Mutations in a minibinder against ferrous iron transport protein A

The target was ferrous iron transport protein A from an Acidobacteriota bacterium.

Target sequence: MHLVSSSDGHRPLSSLREGEHGVVVEMRAPEPGRADRLLALGVTPGARVTMVQTFPGVVFLCDQTKLAVERRVADAILVGPRWNRS

Starting binder sequence: SLYPGFELIAVARRGPDGRLVPVIIFIELDSGKVIEIRIRVPPDASEETVKRVENLFVDVFREPSPESILELVRETVSKLPGVKLEINVSNN

Predicted starting complex, target first:
């Protein structure tokens, strides 16, 4: 039996469970100015993230920085396995 | 969020001593205006004060509008000894 999956195991940041790790792959359809702020804060391809909390905002660690974003923003951030896959 | 017209990003970093400094909240409006809220917690703040600021990091996501977020932050910080609040507005 095969369940629905994203290509190469990529999935939205918002889909990580608390304590689960991921590596940022890309940001889908981002608004230019808002994507730039996340990039400046270290949310870039290759960044390692850890889910902390999913409500009322999505809270995650990115290196030594704790970030909170709205779910729709986290939905647009694609993450892959913590082992960088090429 | 049910309120169109803004997007919220909250940021906290740990300093060399492991404390959260600074806590920054960005409210990005559809107009391109950005409201930046900086909350500075003094290094000698009580554990209770630090905890209250940490709770604020999440509590702002429950608010429906930029105005209610600012009100919550101002009210909370006004009750916390030594905590400083700086608000800047810019255009992107």
């Amino acid at each position: 039996m095969h369940l629905v999956s994203s290509s190469d195991g990529h999935r939205p940041l918002s889909s990580l469970r608390e304590g689960e790790h991921g590596v940022v792959v890309e940001m889908r359809a981002p608004e230019p100015g808002r994507a730039d702020r996340l990039l400046a804060l270290g949310v870039t391809p290759g960044a390692r993230v850890t889910m902390v909390q999913t409500f009322p905002g999505v809270v995650f660690l990115c290196d030594q920085t704790k970030l909170a974003v709205e779910r729709r923003v986290a939905d647009a951030i694609l993450v892959g396995p913590r082992w960088n896959r090429s | 969020s049910l309120y169109p017209g803004f997007e919220l990003i909250a940021v906290a970093r740990r300093g060399p001593d492991g404390r959260l400094v600074p806590v920054i909240i960005f409210i990005e409006l559809d107009s391109g205006k950005v409201i930046e809220i900086r909350i500075r917690v003094p290094p000698d703040a009580s554990e209770e004060t630090v905890k209250r600021v940490e709770n604020l990091f999440v509590d702002v996501f429950r608010e429906p509008s930029p105005e209610s977020i600012l009100e919550l932050v101002r009210e909370t910080v006004s009750k916390l000894p030594g905590v400083k609040l700086e608000i800047n507005v810019s255009n992107n």

All structures and binding outcomes here were predicted by computer rather than measured.

1. The first variant carried Leu29→Glu in the binder's second strand, where leucine only grazed target Arg34. Its predicted effect was strongly unfavorable for binding. The glutamate formed a salt bridge with target Arg72, but binder Ile9 lost target Arg37 and Leu38, and binder Phe26 also lost Arg37. The new charge pair probably came at the expense of more useful packing.

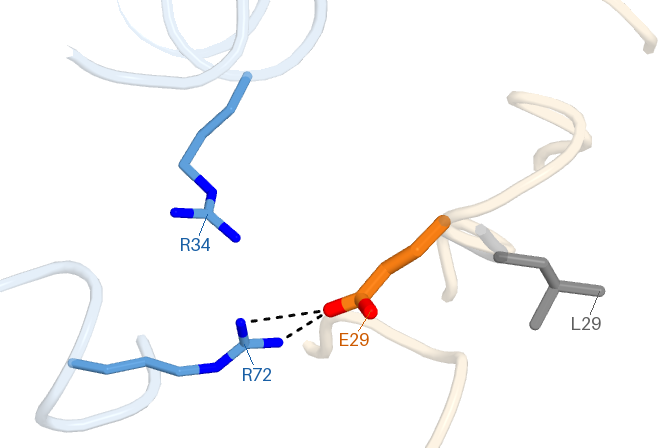
Leu29→Glu, with the old side chain in gray, the new one in orange, and target Arg34 and Arg72 in blue. Only one of the repeated predictions is pictured each time, with dashes for its possible hydrogen bonds; the discussion ignores those that don't recur across predictions.

2. Glu7→Leu, Val34→Tyr and Val58→Leu came together. Binder Glu7 had touched target Val73 and formed a salt bridge with Arg34, binder Val34 had brushed target Arg37, and binder Val58 had rested on target Pro56. With these mutations, the binder was expected to bind less avidly. Leu7 kept the packing without the salt bridge, Tyr34 reached Arg37, and Leu58 made only glancing contacts. The lost charge may have mattered, though its effect was not isolated.

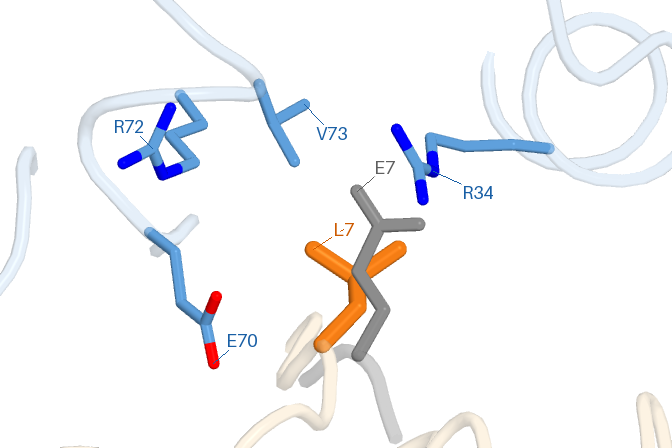
Glu7→Leu beside target Arg34, Glu70, Arg72 and Val73.

3. This variant combined Arg13→Leu, Glu28→Ala and Phe57→Tyr. Arg13 had touched target Thr65, Glu28 had paired with target Arg34 and Arg37, and Phe57 had covered target Val59, Lys66, Leu67 and Ala68. Against the target, the combination was modelled as unfavorable. Leu13 still met Thr65, but Ala28 formed no salt bridges and Tyr57 retained only Lys66 and Ala68. Lost charge pairing or poorer hydrophobic contact could have been responsible.

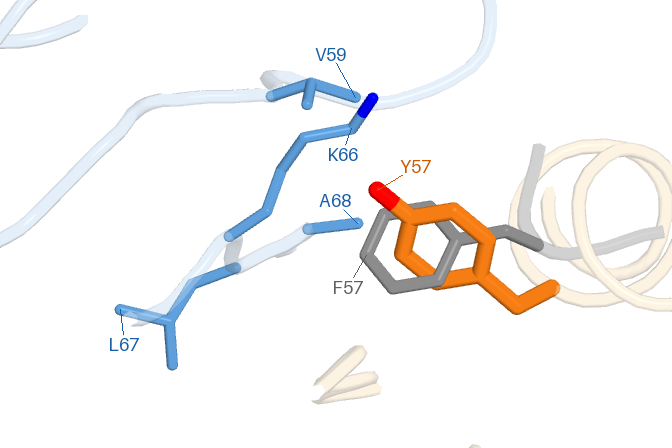
Phe57→Tyr with target Val59, Lys66, Leu67 and Ala68.

4. Next came Ala10→Val, Phe57→Val and Phe61→Val. Ala10 had hydrogen-bonded to target Ala68, backbone to backbone, while the two phenylalanines of the binder's first helix had spanned target Pro56, Gly57, Val59 and Lys66 through Glu70. The computed effect was strongly unfavorable for binding. No reliable bound arrangement emerged, so there were no new contacts to interpret. Removing both rings plausibly hollowed out the interface, but no single mutation could be blamed.

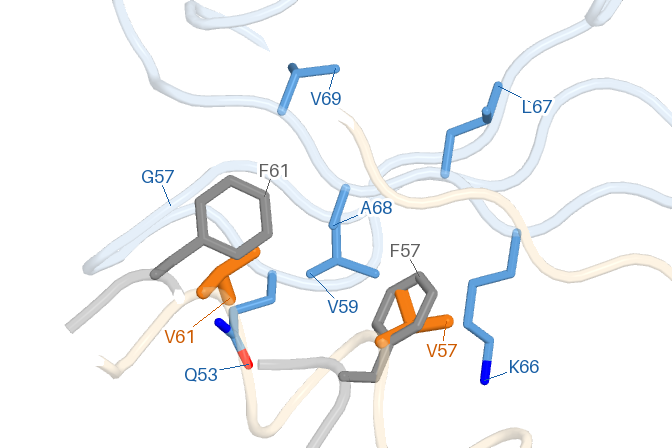
Phe61→Val and Phe57→Val with target residues including Gly57, Val59, Ala68 and Val69.

5. Val11→Phe enlarged a residue in the binder's first strand that had nestled against target Leu41 and Leu67. With this mutation, the binder was predicted to hold the target less tightly. The ring kept both contacts and added target Thr65, and binder Arg14 gained a backbone hydrogen bond with target Gln64. However, binder Ile9 lost target Arg37, suggesting that the added bulk disturbed how the strand sat.

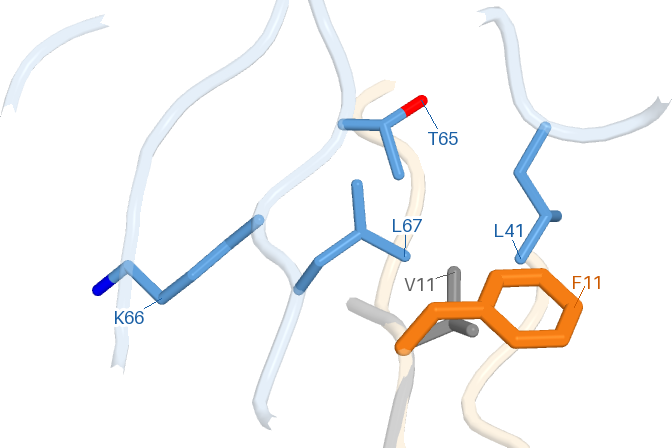
Val11→Phe among target Leu41, Thr65, Lys66 and Leu67.

6. Phe6→Leu altered a first-strand residue that had only skimmed target Arg34, Glu70 and Arg72. For binding to the target, the prediction was highly unfavorable. Leucine stayed at the fringe of Glu70 and Arg72, while binder Ile9 lost target Arg37 and Leu38 and binder Glu28 stopped packing against Arg34. The faint contacts at position 6 did not explain so large an effect.

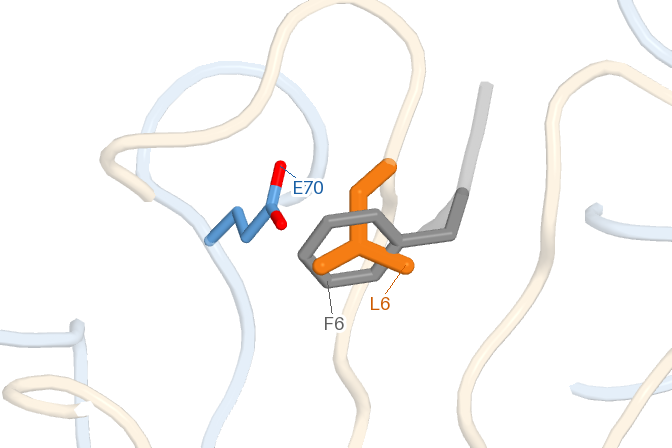
Phe6→Leu near target Glu70.

7. Val34→Ile added a carbon to a residue in the binder's third strand that had lightly touched target Arg37. The predicted effect was roughly neutral for binding. Isoleucine settled more fully against Arg37, but extra contact there apparently offered little, and the parent sequence remained the starting one.

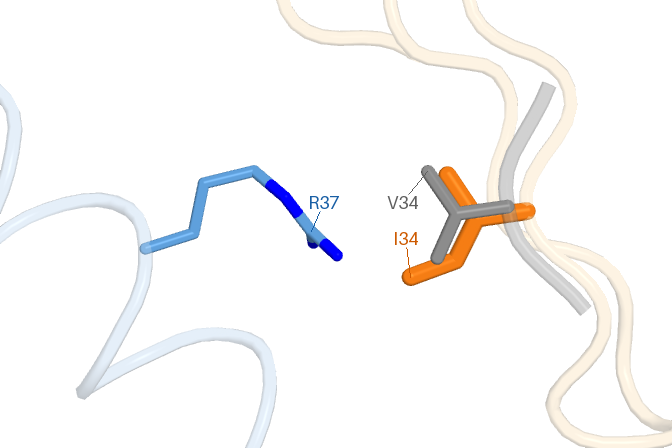
Binder Val34→Ile next to target Arg37.

8. Arg13→Ala shortened a binder loop residue that had leaned on target Thr65. With alanine there, the binder was expected to bind far less avidly. Ala13 scarcely reached target Thr65 and Lys66, and the binder shifted. Its Ser1 met target Glu70 and Arg72, while its Phe26, Glu28 and Arg62 lost packing against target Arg37, Arg34 and Pro56, respectively. The long side chain may have helped set the binder's orientation.

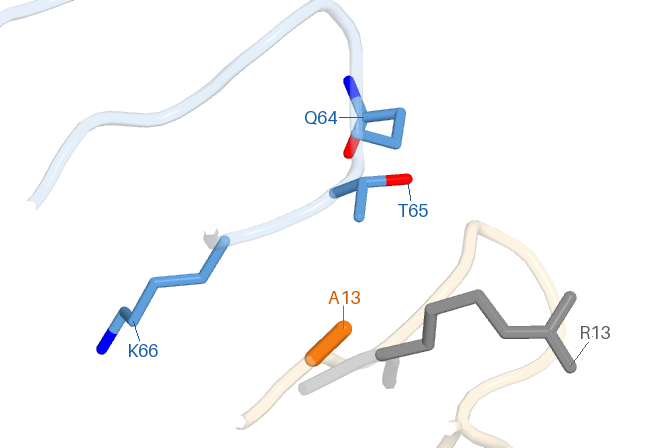
Arg13→Ala with target Gln64, Thr65 and Lys66.

9. Ala10→Glu placed a charge where the binder's first strand paired with the backbone of target Ala68. Against the target, it was computed to be strongly unfavorable. Glutamate kept the hydrogen bond and pressed against Ala68. Despite some gains elsewhere, binder Glu7, Ile9 and Val58 lost packing against target Arg34, Arg37 and Pro56, respectively. A carboxylate is costly to remove from water and probably suited this nonpolar spot poorly.

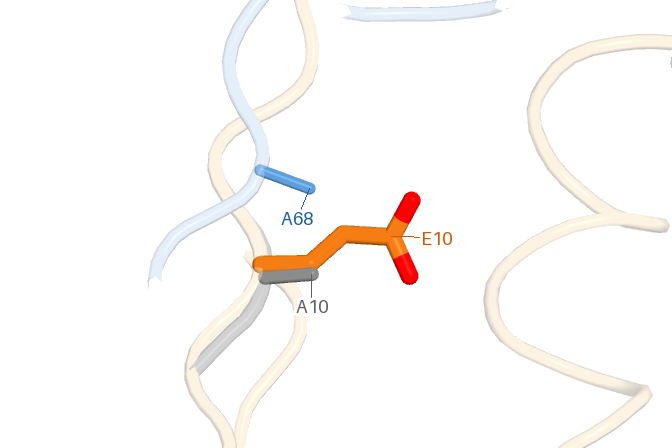
Ala10→Glu opposite target Ala68.

10. Ala10→Met put a long, uncharged side chain at the same position, again opposite target Ala68. The modelled effect was about neutral for binding, and the mutation was not kept. The backbone hydrogen bond persisted and no contacts were added. Evidently there was room for a flexible side chain, which suggested that charge, more than size, had been glutamate's problem.

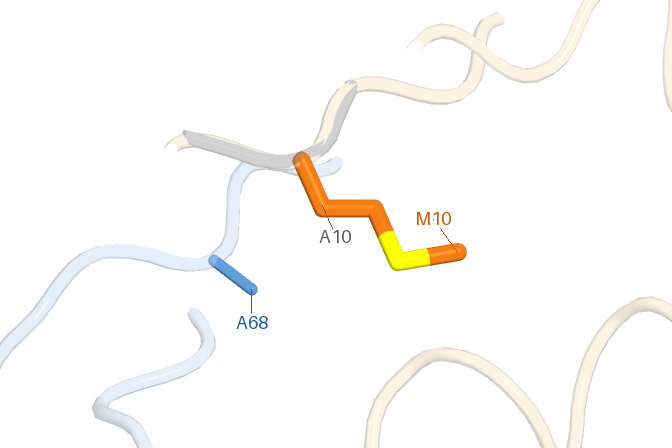
Ala10→Met opposite target Ala68.

11. Ser1→Tyr, Ala10→Val and Arg13→Phe were combined. Ser1 had lacked a stable partner, Ala10 had paired with target Ala68, and Arg13 had touched target Thr65. With all three, the binder was predicted to bind much more weakly. Tyr1 met target Arg72 and Val10 kept the backbone bond, but Phe13 found no lasting contact. Binder Ile9 and Phe26 also lost their packing against the target helix bearing Arg37, a possible cause that could not be traced to one mutation.

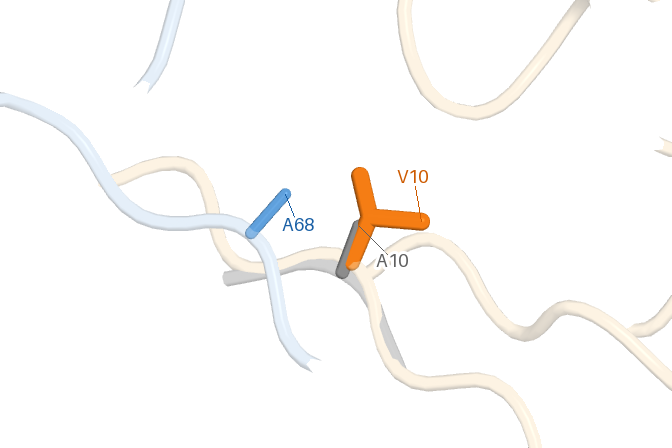
Ala10→Val beside target Ala68.

12. Glu28→Asp shortened a second-strand residue that had formed salt bridges with target Arg34 and Arg37, along with packing and a backbone hydrogen bond to Arg34. For this target, the prediction was unfavorable. Aspartate made no persistent contact. Binder Glu7 picked up a salt bridge with Arg37, but binder Ile9 lost target Arg37 and Leu38. Because the charge was unchanged, glutamate's extra reach was probably what mattered.

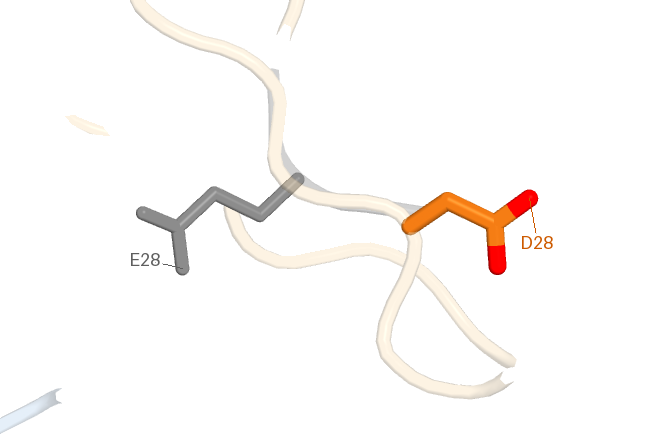
Glu28→Asp, with the old binder laid onto the new pose and no target residue near enough to draw.

13. Leu29→Pro returned to the second-strand residue that had grazed target Arg34. The predicted effect was strongly unfavorable for binding. Proline contacted target Glu31 and made backbone hydrogen bonds with target Gly33 and Arg34. Yet binder Glu7 lost its packing against Arg34, and binder Ile9 and Phe26 lost target Arg37. As with glutamate here, new contacts seemed to displace better ones, and proline may also have distorted the strand.

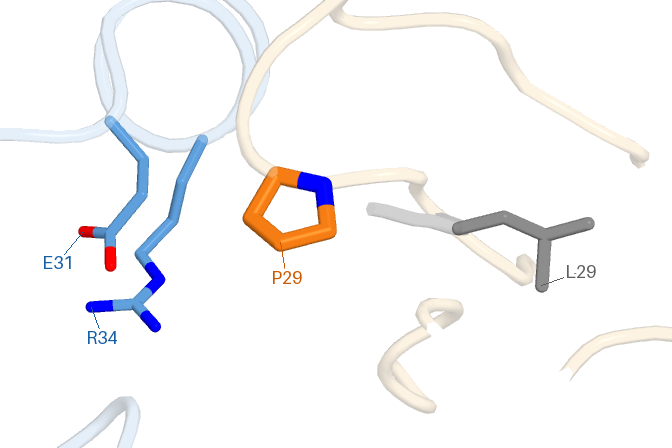
Leu29→Pro near target Glu31 and Arg34, with the old binder laid onto the new pose.

14. Glu7→Asp shortened the first-strand acid that had paired with target Arg34 and touched target Val73. With this mutation, the binder was expected to bind more avidly, and the variant became the parent sequence. Aspartate lay against target Arg34 and Glu70 and formed salt bridges with both Arg34 and Arg72. The shorter side chain probably held its charge where both target arginines could share it.

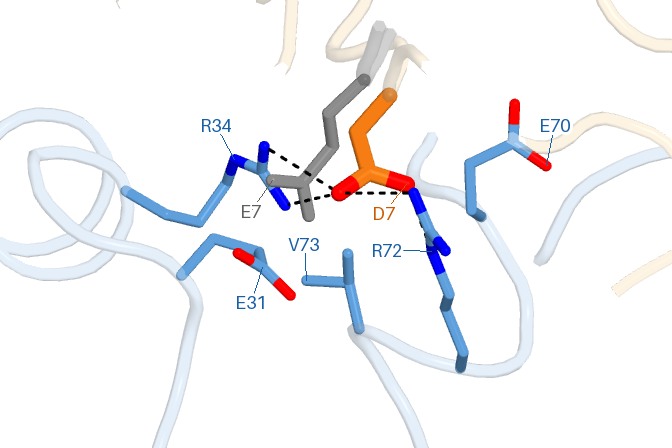
Glu7→Asp with target Glu31, Arg34, Glu70, Arg72 and Val73.

15. Phe6→Gln changed a residue that, in the new parent sequence, made a backbone hydrogen bond to target Arg72. Against the target, it was modelled as favorable, and it was carried forward with Asp7. Glutamine kept that bond. Binder Leu2 gained backbone hydrogen bonds to target Glu70 and Arg72, as did binder Tyr3 to Arg72, although binder Arg13 lost target Thr65. The benefit may have been indirect, through a better-seated amino terminus.

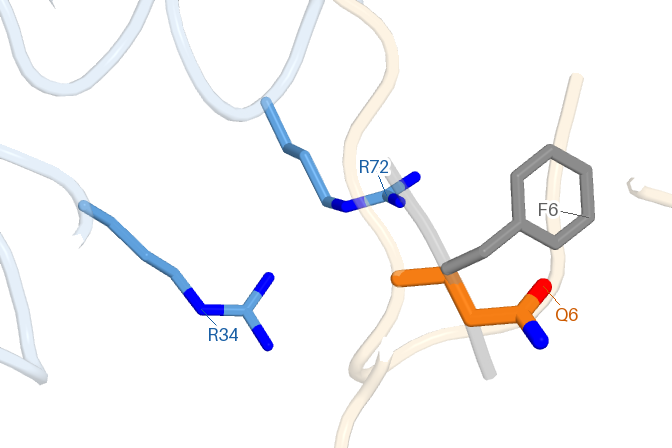
Phe6→Gln near target Arg34 and Arg72.

16. Asp7→Arg reversed the charge of the residue that had bridged target Arg34 and Arg72 and now also touched target Val73. The computed effect was strongly unfavorable for binding, so Asp7 stayed. Arginine formed neither salt bridge and merely brushed target Glu70 and Val73, while binder Leu2 and Gly5 lost backbone hydrogen bonds to the target. Repulsion from the target's arginines was the likely cause.

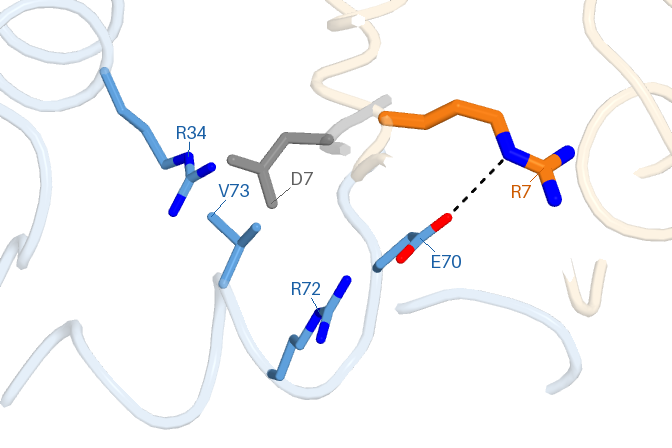
Asp7→Arg with target Arg34, Glu70, Arg72 and Val73.

17. Phe61→Ser removed a ring from the binder's first helix that had covered target Pro56, Gly57, Ala68, Val69 and Glu70. With serine there, the binder was predicted to bind far less avidly. The small side chain barely reached this patch, and binder Leu2, Tyr3 and Gly5 lost backbone hydrogen bonds to the target. This largely nonpolar surface probably needed a broad hydrophobic partner.

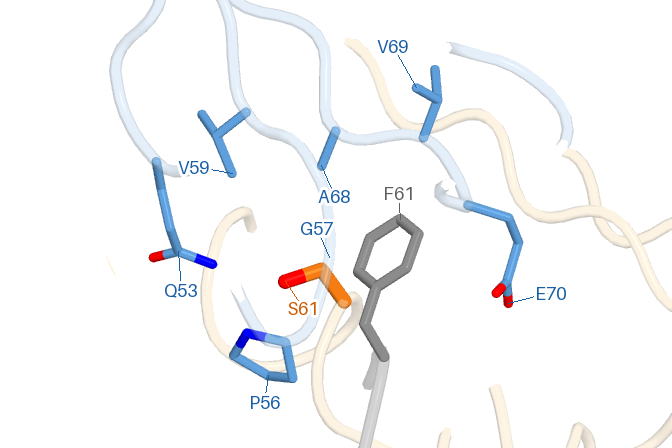
Phe61→Ser facing target residues including Pro56, Gly57, Ala68, Val69 and Glu70.

18. Gln6→Tyr, Ala12→Gln and Phe26→Tyr came together. Gln6 and Ala12 had made backbone hydrogen bonds to target Arg72 and Lys66, respectively, and Phe26 had rested on target Arg37. For binding to the target, the prediction was favorable, and all three were kept. Gln12 preserved its backbone bond and added packing against Lys66, Tyr26 stayed on Arg37, and Tyr6 made only light contacts. Binder Tyr3 now lay against Arg72, though it and Leu2 lost backbone hydrogen bonds. The added packing may have helped, but no mutation could be credited alone.

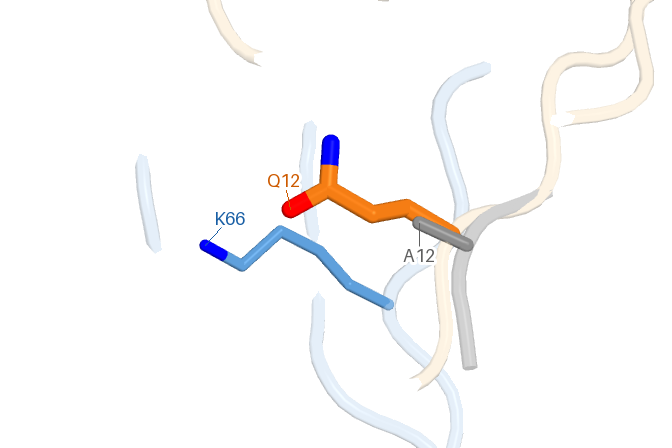
Ala12→Gln beside target Lys66.

That variant was the best overall, with a confidently modelled interface and far better predicted binding than the starting binder. It differed from the start by Phe6→Tyr, Glu7→Asp, Ala12→Gln and Phe26→Tyr.

Final binder sequence: SLYPGYDLIAVQRRGPDGRLVPVIIYIELDSGKVIEIRIRVPPDASEETVKRVENLFVDVFREPSPESILELVRETVSKLPGVKLEINVSNN

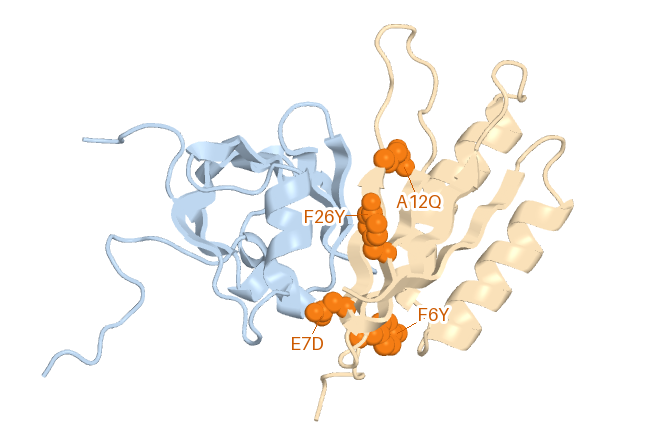
The final complex, with the target in pale blue, the binder in pale orange, and side chains that differ from the start as orange spheres.

The predictions favored a binder that paired a strand with the target's, joining the backbone at binder positions 10 and 12 to target Ala68 and Lys66. Alanine or methionine suited position 10. Moderate-sized hydrophobic residues flanked it, with binder Ile9 against target Arg37, Leu38 and Val69, and binder Val11 against target Leu41 and Leu67. Ile9 was never mutated, but many poorer variants lost its contact with Arg37. From the binder's helix, Phe57 and Phe61 covered the target surface around Pro56, Val59 and Ala68, with the clearest case for a large hydrophobic side chain at position 61.

The target's Arg34, Arg37 and Arg72 were best met by acids of suitable length: aspartate at binder position 7 and glutamate at 28, accompanied by Asp30. The predictions also favored keeping binder Arg13 and Leu29, while position 6 followed no simple rule. They argued against a positive charge at binder position 7, an acid at 10, a bulky ring at 11, shortened side chains at 13, 28 or 61, and new contacts gained at the cost of packing against the target's Arg37 and Leu38.